# A nanobody's interface with TsaB

The target is TsaB from Campylobacterales, a protein required for threonylcarbamoyladenosine formation in tRNA.

Target sequence, possibly a single domain: MRSVDVVVVALSTPLLVGIYEEKQLIESIESSEQSSALLPKLFEELLQRYTIDSITYANGPGSFMAIKISYLFLATLEIVKGIQLFGAWAFAFNDASPIKAMGKLYFHPTPNGVVMAPLGSQQPKPFALPLSWESIAKRSDALPNYILPAV

Starting nanobody, numbered sequentially like the target: QVQLQESGGGLVQAGGSLRLSCAASGRTSSIKSFGWFRQAPGKEREFVATIRWSDGRTYYTDSVKGRFTISRDNAKNTVYLQMNSLKPDDTAVYYCAATDHAITGRGFQLLMDYWGQGTQVTVSS

Predicted structure:
């Protein structure tokens, strides 16, 4: 069976899933369906077709609920199937542009992490799957990365 | 609420051509991808081709690449499969399928929301 790596970006609508063979994007799915409905159907077919070496998912910042839902399913696959699960910053998927947080505030990347601030000159970009799997900085800590506002 | 109707199947000699059509009716505005699948006698249903509706990007299984062409007519909500240089191994029931997901690359049978009834293609040697 052919080997692939899978990338899941479930931070907002649309949900993105990419399938990478030899580290290059070969298939993608874009869906308005919730991850709790889409991911089980998709992974059922993927596991019949491919050996999945790893899953990388966008673990934040972003919507708490969207990140938690995708994490719960993917962490179950890690436990049940022994598939390596990686986290990746949400900014890896939108050219490090701001991500909507709450009100008029956005998440902005900094050298020390993430801050919440109004938009500056850089505008938000839609999420997209990179063509190269290797361009995604991956973290073995796949826990959801929730960003809380400063008190 | 989407109905798919295939047409254009039939009997053809090896080396010949057929054009399949798949007309979509009902609530078609949500459809983002179409695909063709086929099932030969005694085999599982297999992927043949996909087309992403928004930009017409296509993908083919290796055994039909260069011989089959999937295309669309957006105004008619119709997808075609032009099958050239047909071989006996192409004999199968061909199914049109559609989904509300935008797919690039190989079609996923479990992600297809709507299926036609199939049309028989028989290629004689």
């Amino acid at each position: 069976m052919r080997s692939v790596d899978v990338v899941v970006v479930a931070l907002s609508t649309p949900l993105l899933v990419g399938i990478y063979e030899e580290k290059q994007l070969i298939e993608s799915i874009e869906s308005s369906e919730q991850s709790s409905a889409l991911l089980p159907k998709l992974f059922e077919e993927l596991l019949q077709r491919y050996t999945i070496d790893s899953i990388t998912y966008a673990n934040g910042p972003g919507s708490f609920m969207a990140i938690k839902i995708s994490y719960l399913f993917l962490a179950t696959l890690e436990i049940v199937k022994g598939i390596q699960l990686f986290g990746a910053w949400a900014f890896a998927f939108n050219d490090a542009s701001p991500i909507k947080a709450m009100g008029k505030l956005y998440f902005h990347p900094t050298p020390n992490g993430v801050v919440m601030a109004p938009l500056g000159s850089q505008q938000p970009k839609p999420f997209a799957l990179p063509l190269s799997w290797e361009s995604i900085a991956k973290r073995s800590d796949a826990l959801p990365n929730y960003i809380l506002p400063a008190v | 609420q989407v109905q798919l109707q295939e047409s254009g199947g039939g009997l053809v000699q090896a080396g010949g051509s057929l054009r399949l059509s798949c007309a979509a009716s009902g609530r078609t505005s949500s459809i983002k991808s179409f695909g063709w699948f086929r099932q030969a006698p005694g085999k599982e249903r297999e992927f043949v081709a996909t087309i992403r509706w928004s930009d017409g990007r296509t993908y083919y299984t290796d055994s039909v690449k260069g011989r089959f062409t999937i295309s669309r007519d957006n105004a008619k909500n119709t997808v075609y499969l032009q099958m050239n240089s047909l071989k006996p191994d192409d004999t199968a029931v061909y199914y049109c399928a559609a989904t509300d997901h935008a797919i690039t690359g190989r079609g996923f049978q479990l992600l297809m929301d709507y299926w036609g009834q199939g049309t028989q293609v028989t290629v004689s040697s």

All structures and binding outcomes described here come from computational prediction, not measurement.

## CDR3 along the target's helix and strand

The first trial, S54G+A102I+Q109I+L110S, is predicted to favor binding relative to the starting nanobody. In the binder's CDR3 loop, L110 rests against target E44, a greasy side chain beside a charged one. S110 keeps the backbone hydrogen bond to target E45 and adds bonds to that glutamate and the backbone of target K41, so a small hydroxyl plausibly suits this polar helix surface. Binder I102 adds packing against target E30, I109 preserves its backbone bond, and position 54 makes no steady contact. No replacement can be credited alone, and all four enter the parent, meaning the best design so far.

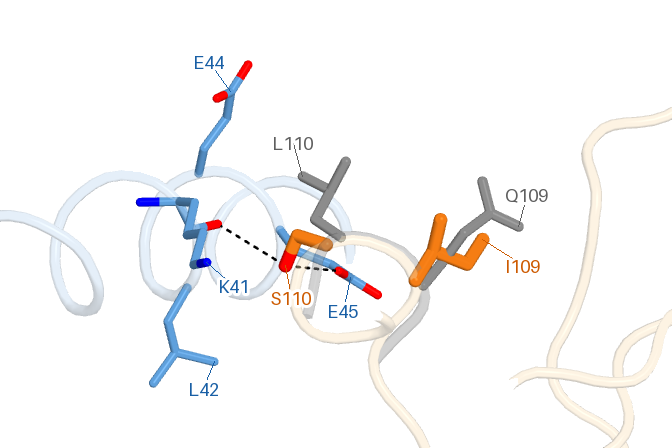
L110S and Q109I near target K41, E44 and E45, with old side chains gray, new ones orange and target residues blue. Throughout, dashed lines are the polar contacts of just the one model drawn; only those that persist from model to model count as bonds in the text.

The F34Y+I102L+G107P+I109R variant is compared with the parent, and its predicted binding is about equivalent. Binder L102 and R109 retain their backbone bonds to target E30 and E45, suggesting some freedom in these side chains, while position 34 remains out of steady contact. P107 gains a backbone bond to target R49, but some packing by binder R106 and S110 disappears. The parent stays.

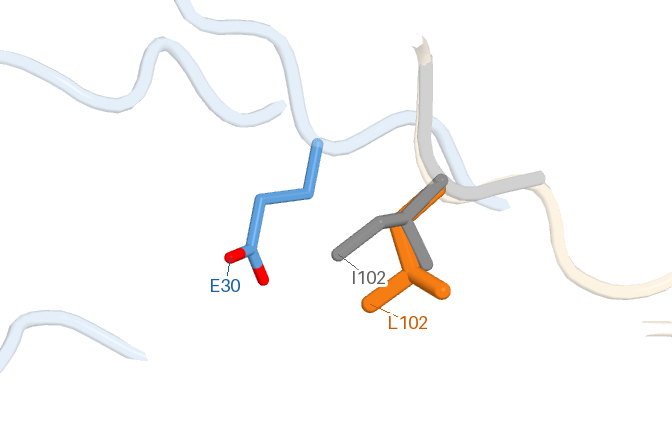
I102L beside target E30.

Next, D100K versus the parent: the variant is predicted to bind tighter. Neither aspartate nor lysine at this CDR3 position touches the target steadily, so contacts do not explain the gain. Reversing the charge may suit a target surface carrying E30 and E33, though that is an inference. K100 joins the parent.

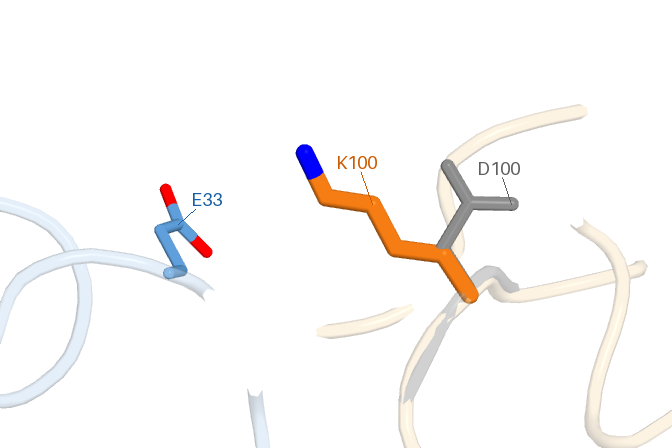
D100K shown with target E33.

The I103K+T104N+I109F+S110T mutant looks like a large step backward in the prediction. Binder K103 gains a salt bridge to target E27, and N104 keeps the bonds to target S28. However, the pose shifts, and binder positions 109 and 110 lose their hydrogen bonds to target E45, which now engages the backbone of binder L111. Disturbing this helix attachment may outweigh the new salt bridge. These replacements are dropped.

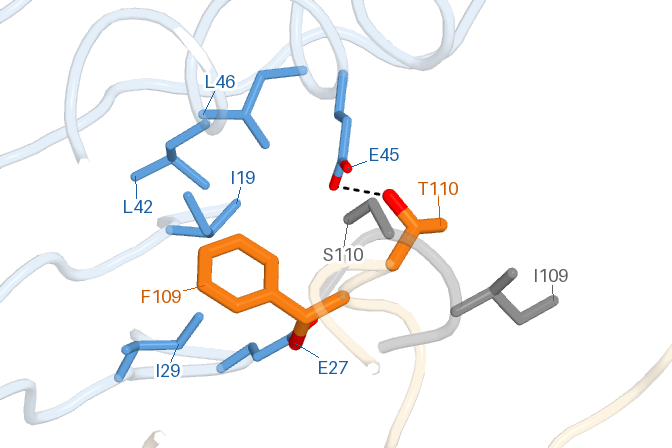
S110T and I109F near target E27, L42 and E45, with the old binder superimposed on the new pose.

## Around the strand from target I26 to E30

If F34Y+R57G+T99S+T104R is engineered into the parent, the target is expected to find it a tighter partner. Binder R104 keeps threonine's backbone pairing with target S28 and exchanges a side-chain hydrogen bond for a salt bridge to target E30. Elsewhere, binder F108 trades target I29 for I19 and Y50, while S110 and L111 give up some contact. A long, positive side chain on an acidic strand is an appealing explanation, but the other replacements, though lacking steady contacts, may contribute. All four are carried forward.

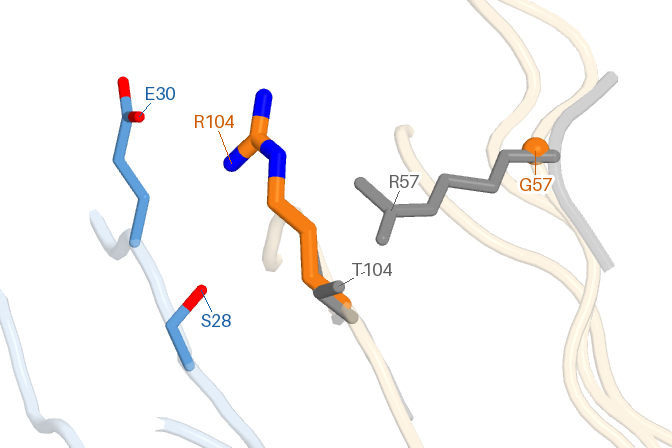
T104R and R57G shown with target S28 and E30.

In the model, G105H+R106L+I109H+S110W renders the binder far less sticky toward the target. In the parent, R106 lies against target E27 and R49, while I109 and S110 bond to target E45. The variant cannot be placed reliably, so there are no new contacts to interpret. Crowding where glycine and serine used to sit is one possibility. The parent is kept.

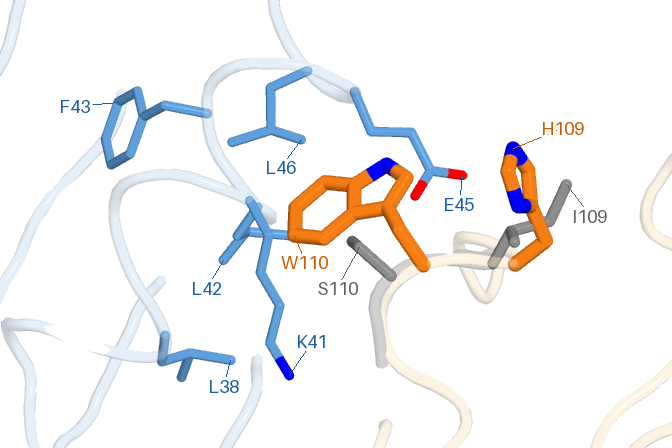
S110W and I109H overlaid on the parent's pose near target K41, L42 and E45.

Within CDR3, I103T+R104K+R106N+S110D is predicted to strongly disfavor binding. Binder D110 replaces serine's side-chain hydrogen bond with a negative charge close to target E44 and E45. K104, although still positive, loses the salt bridge to target E30. Both changes plausibly hurt, and new contacts from binder T103 to target I29 and from N106 to target E27 do not rescue the design. It is set aside.

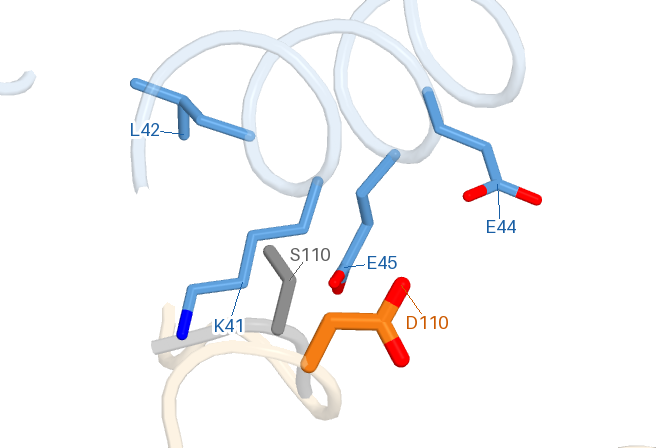
S110D beside target K41, E44 and E45.

The G105H variant is assessed against the parent, and its computed binding is far worse. Binder G105 only grazes target I26 and E27, whereas histidine lies against both and bonds to the I26 backbone. Meanwhile, binder F108 loses target I19 and Y50 and returns to I29. Glycine's small size or backbone freedom may let the loop seat that ring, which would explain why added local contact fails to help. Glycine stays.

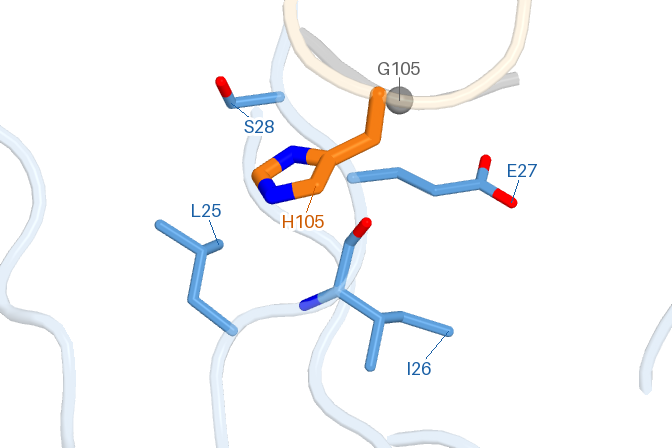
G105H alongside target L25, I26, E27 and S28.

## The rings at binder positions 108 and 101

Now, F108S versus the parent: the variant is predicted to bind more weakly. Binder F108 spans the target's strands and helix, touching I19, E27, L42, E45, L46 and Y50. Serine merely brushes target L42, E45 and R49. Because this replacement comes alone, it is good evidence that the ring matters, probably by covering a largely hydrophobic patch. The parent keeps F108.

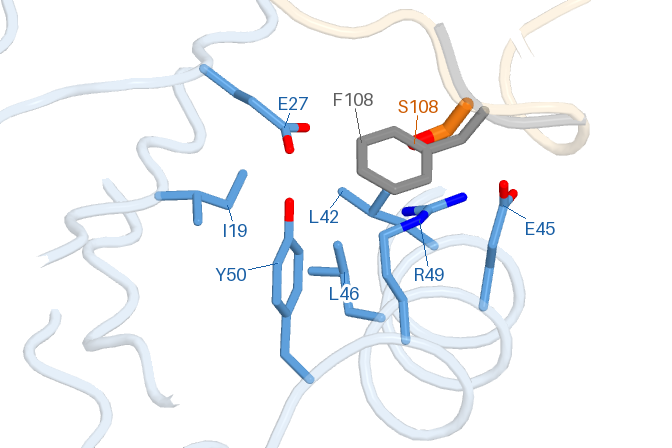
F108S among target I19, L42, L46 and Y50.

Honestly, the H101N mutant looks like a wash in the model. Binder H101 touches target I29 and hydrogen-bonds to S31 and E33. Asparagine preserves the I29 and S31 interactions but lets go of E33, which now has the like-charged binder D113 nearby. The bond to target E33 therefore seems dispensable when a compact polar residue maintains the rest. The parent is unchanged.

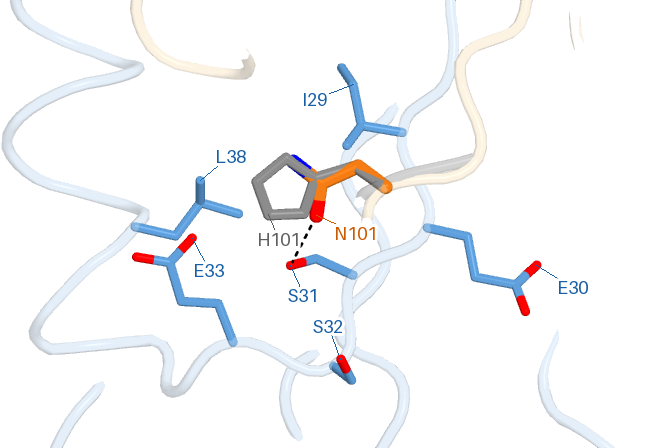
H101N near target I29, S31 and E33.

With I103S+F108R+I109G+S110Y built in, the target is expected to find the binder a much looser partner. Binder R108 leaves the hydrophobic patch and engages only target E27, while Y110 spreads over target I29, L42 and their neighbors. Positions 109 and 110 lose their bonds to target E45, and position 103 stays peripheral. A new salt bridge from binder D113 to target K41 apparently cannot offset this rearrangement. Nothing is carried forward.

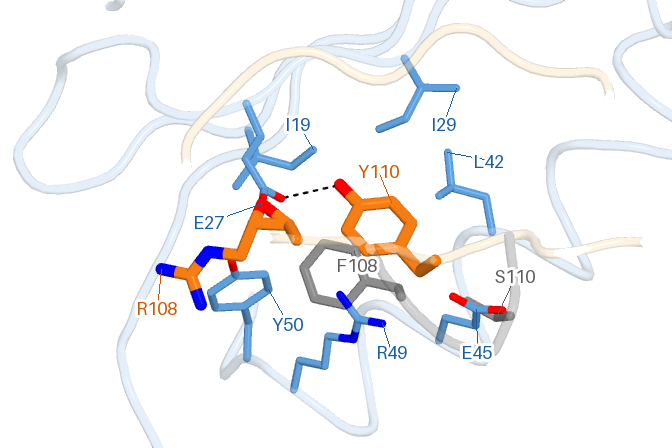
S110Y and F108R near target E27, I29, L42 and E45, with the old binder superimposed on the new pose.

H101Y leaves the modelled binder less sticky toward the target. Tyrosine reaches farther than histidine, adding target L38 and K41, and binder K100 gains a salt bridge to target E33. Yet the hydrogen bond to target S31 disappears, and binder L111 loses target L42. The tolerated asparagine preserves both of those interactions, so they may matter more than the extra reach. H101 stays.

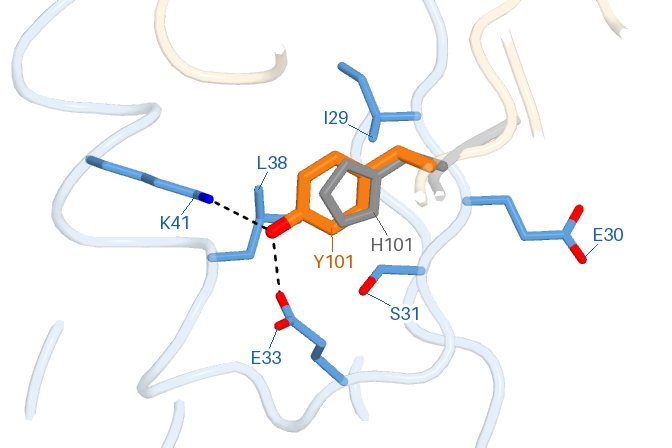
H101Y near target S31, E33, L38 and K41.

## The CDR3 span between strand and helix

In the binding loop, I102L+R104S+R106P+I109P is computed to disfavor binding heavily. Binder L102 behaves like isoleucine, but S104 loses the salt bridge to target E30, and P106 no longer meets target R49. Proline has no backbone amide hydrogen to donate, which fits the loss of the bond from position 109 to target E45. The prolines may also distort the loop, but these effects cannot be separated. The parent stands.

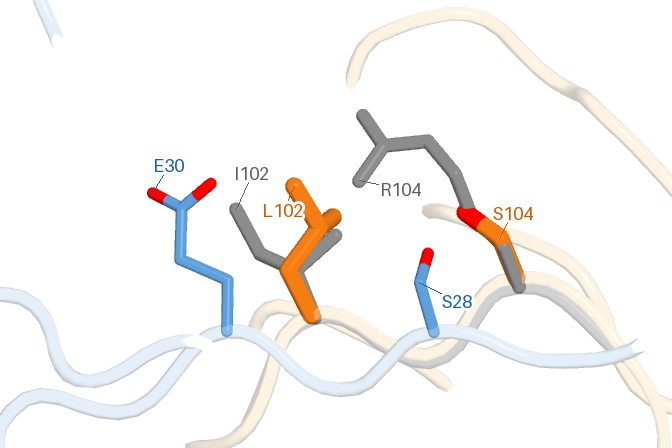
I102L and R104S beside target S28 and E30.

The G105S+R106P+F108Y+L111V variant is weighed against the parent, and its predicted binding is much worse. Binder Y108 forms hydrogen bonds to target E27 and R49 but gives up I19 and Y50. The shorter V111 scarcely reaches target I29 and L42, which leucine covers, while S105 and P106 lean on target E27. Poorer hydrophobic packing and the loss of glycine are both plausible causes. The variant is discarded.

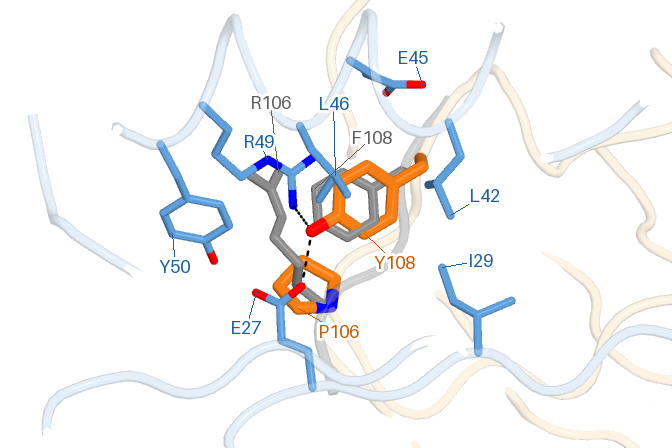
F108Y and R106P near target E27, L42, R49 and Y50.

Then H101Y+G105L+F108V+L111F versus the parent: the variant is predicted to bind far more weakly. No dependable bound arrangement emerges, so contacts cannot explain the result. The variant does repeat H101Y and remove binder G105 and F108, changing positions already shown to be sensitive, and the effect of L111F cannot be isolated. The parent is retained.

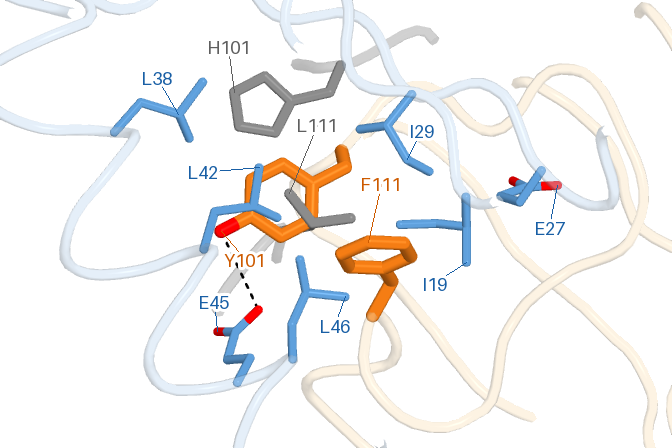
H101Y and L111F shown with target I29, L38 and L42.

The H101L+R106W+S110Y+L111F mutant looks like a major step backward in predicted binding. Its position on the target is also too uncertain to read. Leucine cannot make the side-chain bonds that binder H101 forms with target S31 and E33, and the new aromatic rings may crowd the interface, but both explanations are conjecture. These replacements are not adopted.

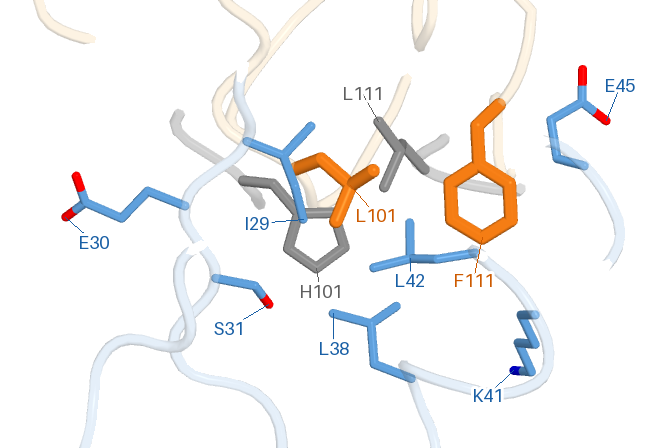
H101L and L111F shown with target I29, S31 and L42.

## The whole interface

The best design is the parent established in the fifth trial, carrying F34Y+S54G+R57G+T99S+D100K+A102I+T104R+Q109I+L110S. It is predicted to bind far better than the starting nanobody, and its interface is modelled with confidence.

Final sequence: QVQLQESGGGLVQAGGSLRLSCAASGRTSSIKSYGWFRQAPGKEREFVATIRWGDGGTYYTDSVKGRFTISRDNAKNTVYLQMNSLKPDDTAVYYCAASKHIIRGRGFISLMDYWGQGTQVTVSS

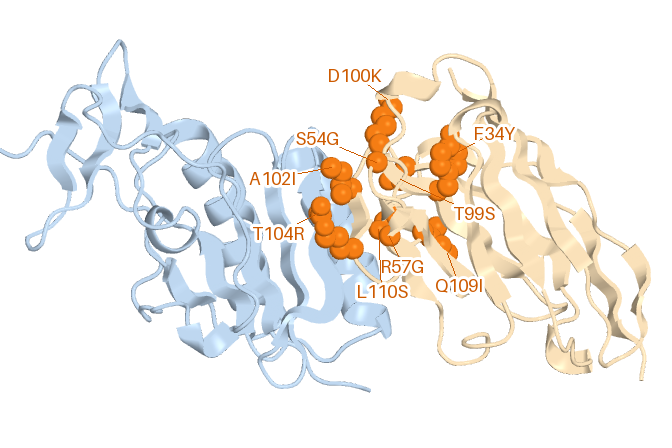
The final complex, with the target pale blue, the binder pale orange and side chains that differ from the start as orange spheres.

The predictions favor a CDR3 that holds the target's strand and helix together. Along the strand, binder positions 102 and 104 pair their backbones with target E30 and S28. Isoleucine or leucine appears acceptable at 102, and arginine is the only residue tried at 104 that forms a salt bridge to E30. Position 101 suits a compact polar side chain, histidine or asparagine, that bonds to target S31. Lysine is favored over aspartate at 100, even without steady contact.

Toward the helix, the favored binder has F108 on the patch around target I19, L42, L46 and Y50, L111 against target I29 and L42, and glycine at 105. The backbone at 109 and a small serine at 110 hold target E45. The predictions argue most directly against histidine at 105, serine at 108 and tyrosine at 101. With less certainty, since the evidence comes from combined replacements, they also discourage proline at 109, acidic or bulky residues at 110, and resizing the leucine at 111.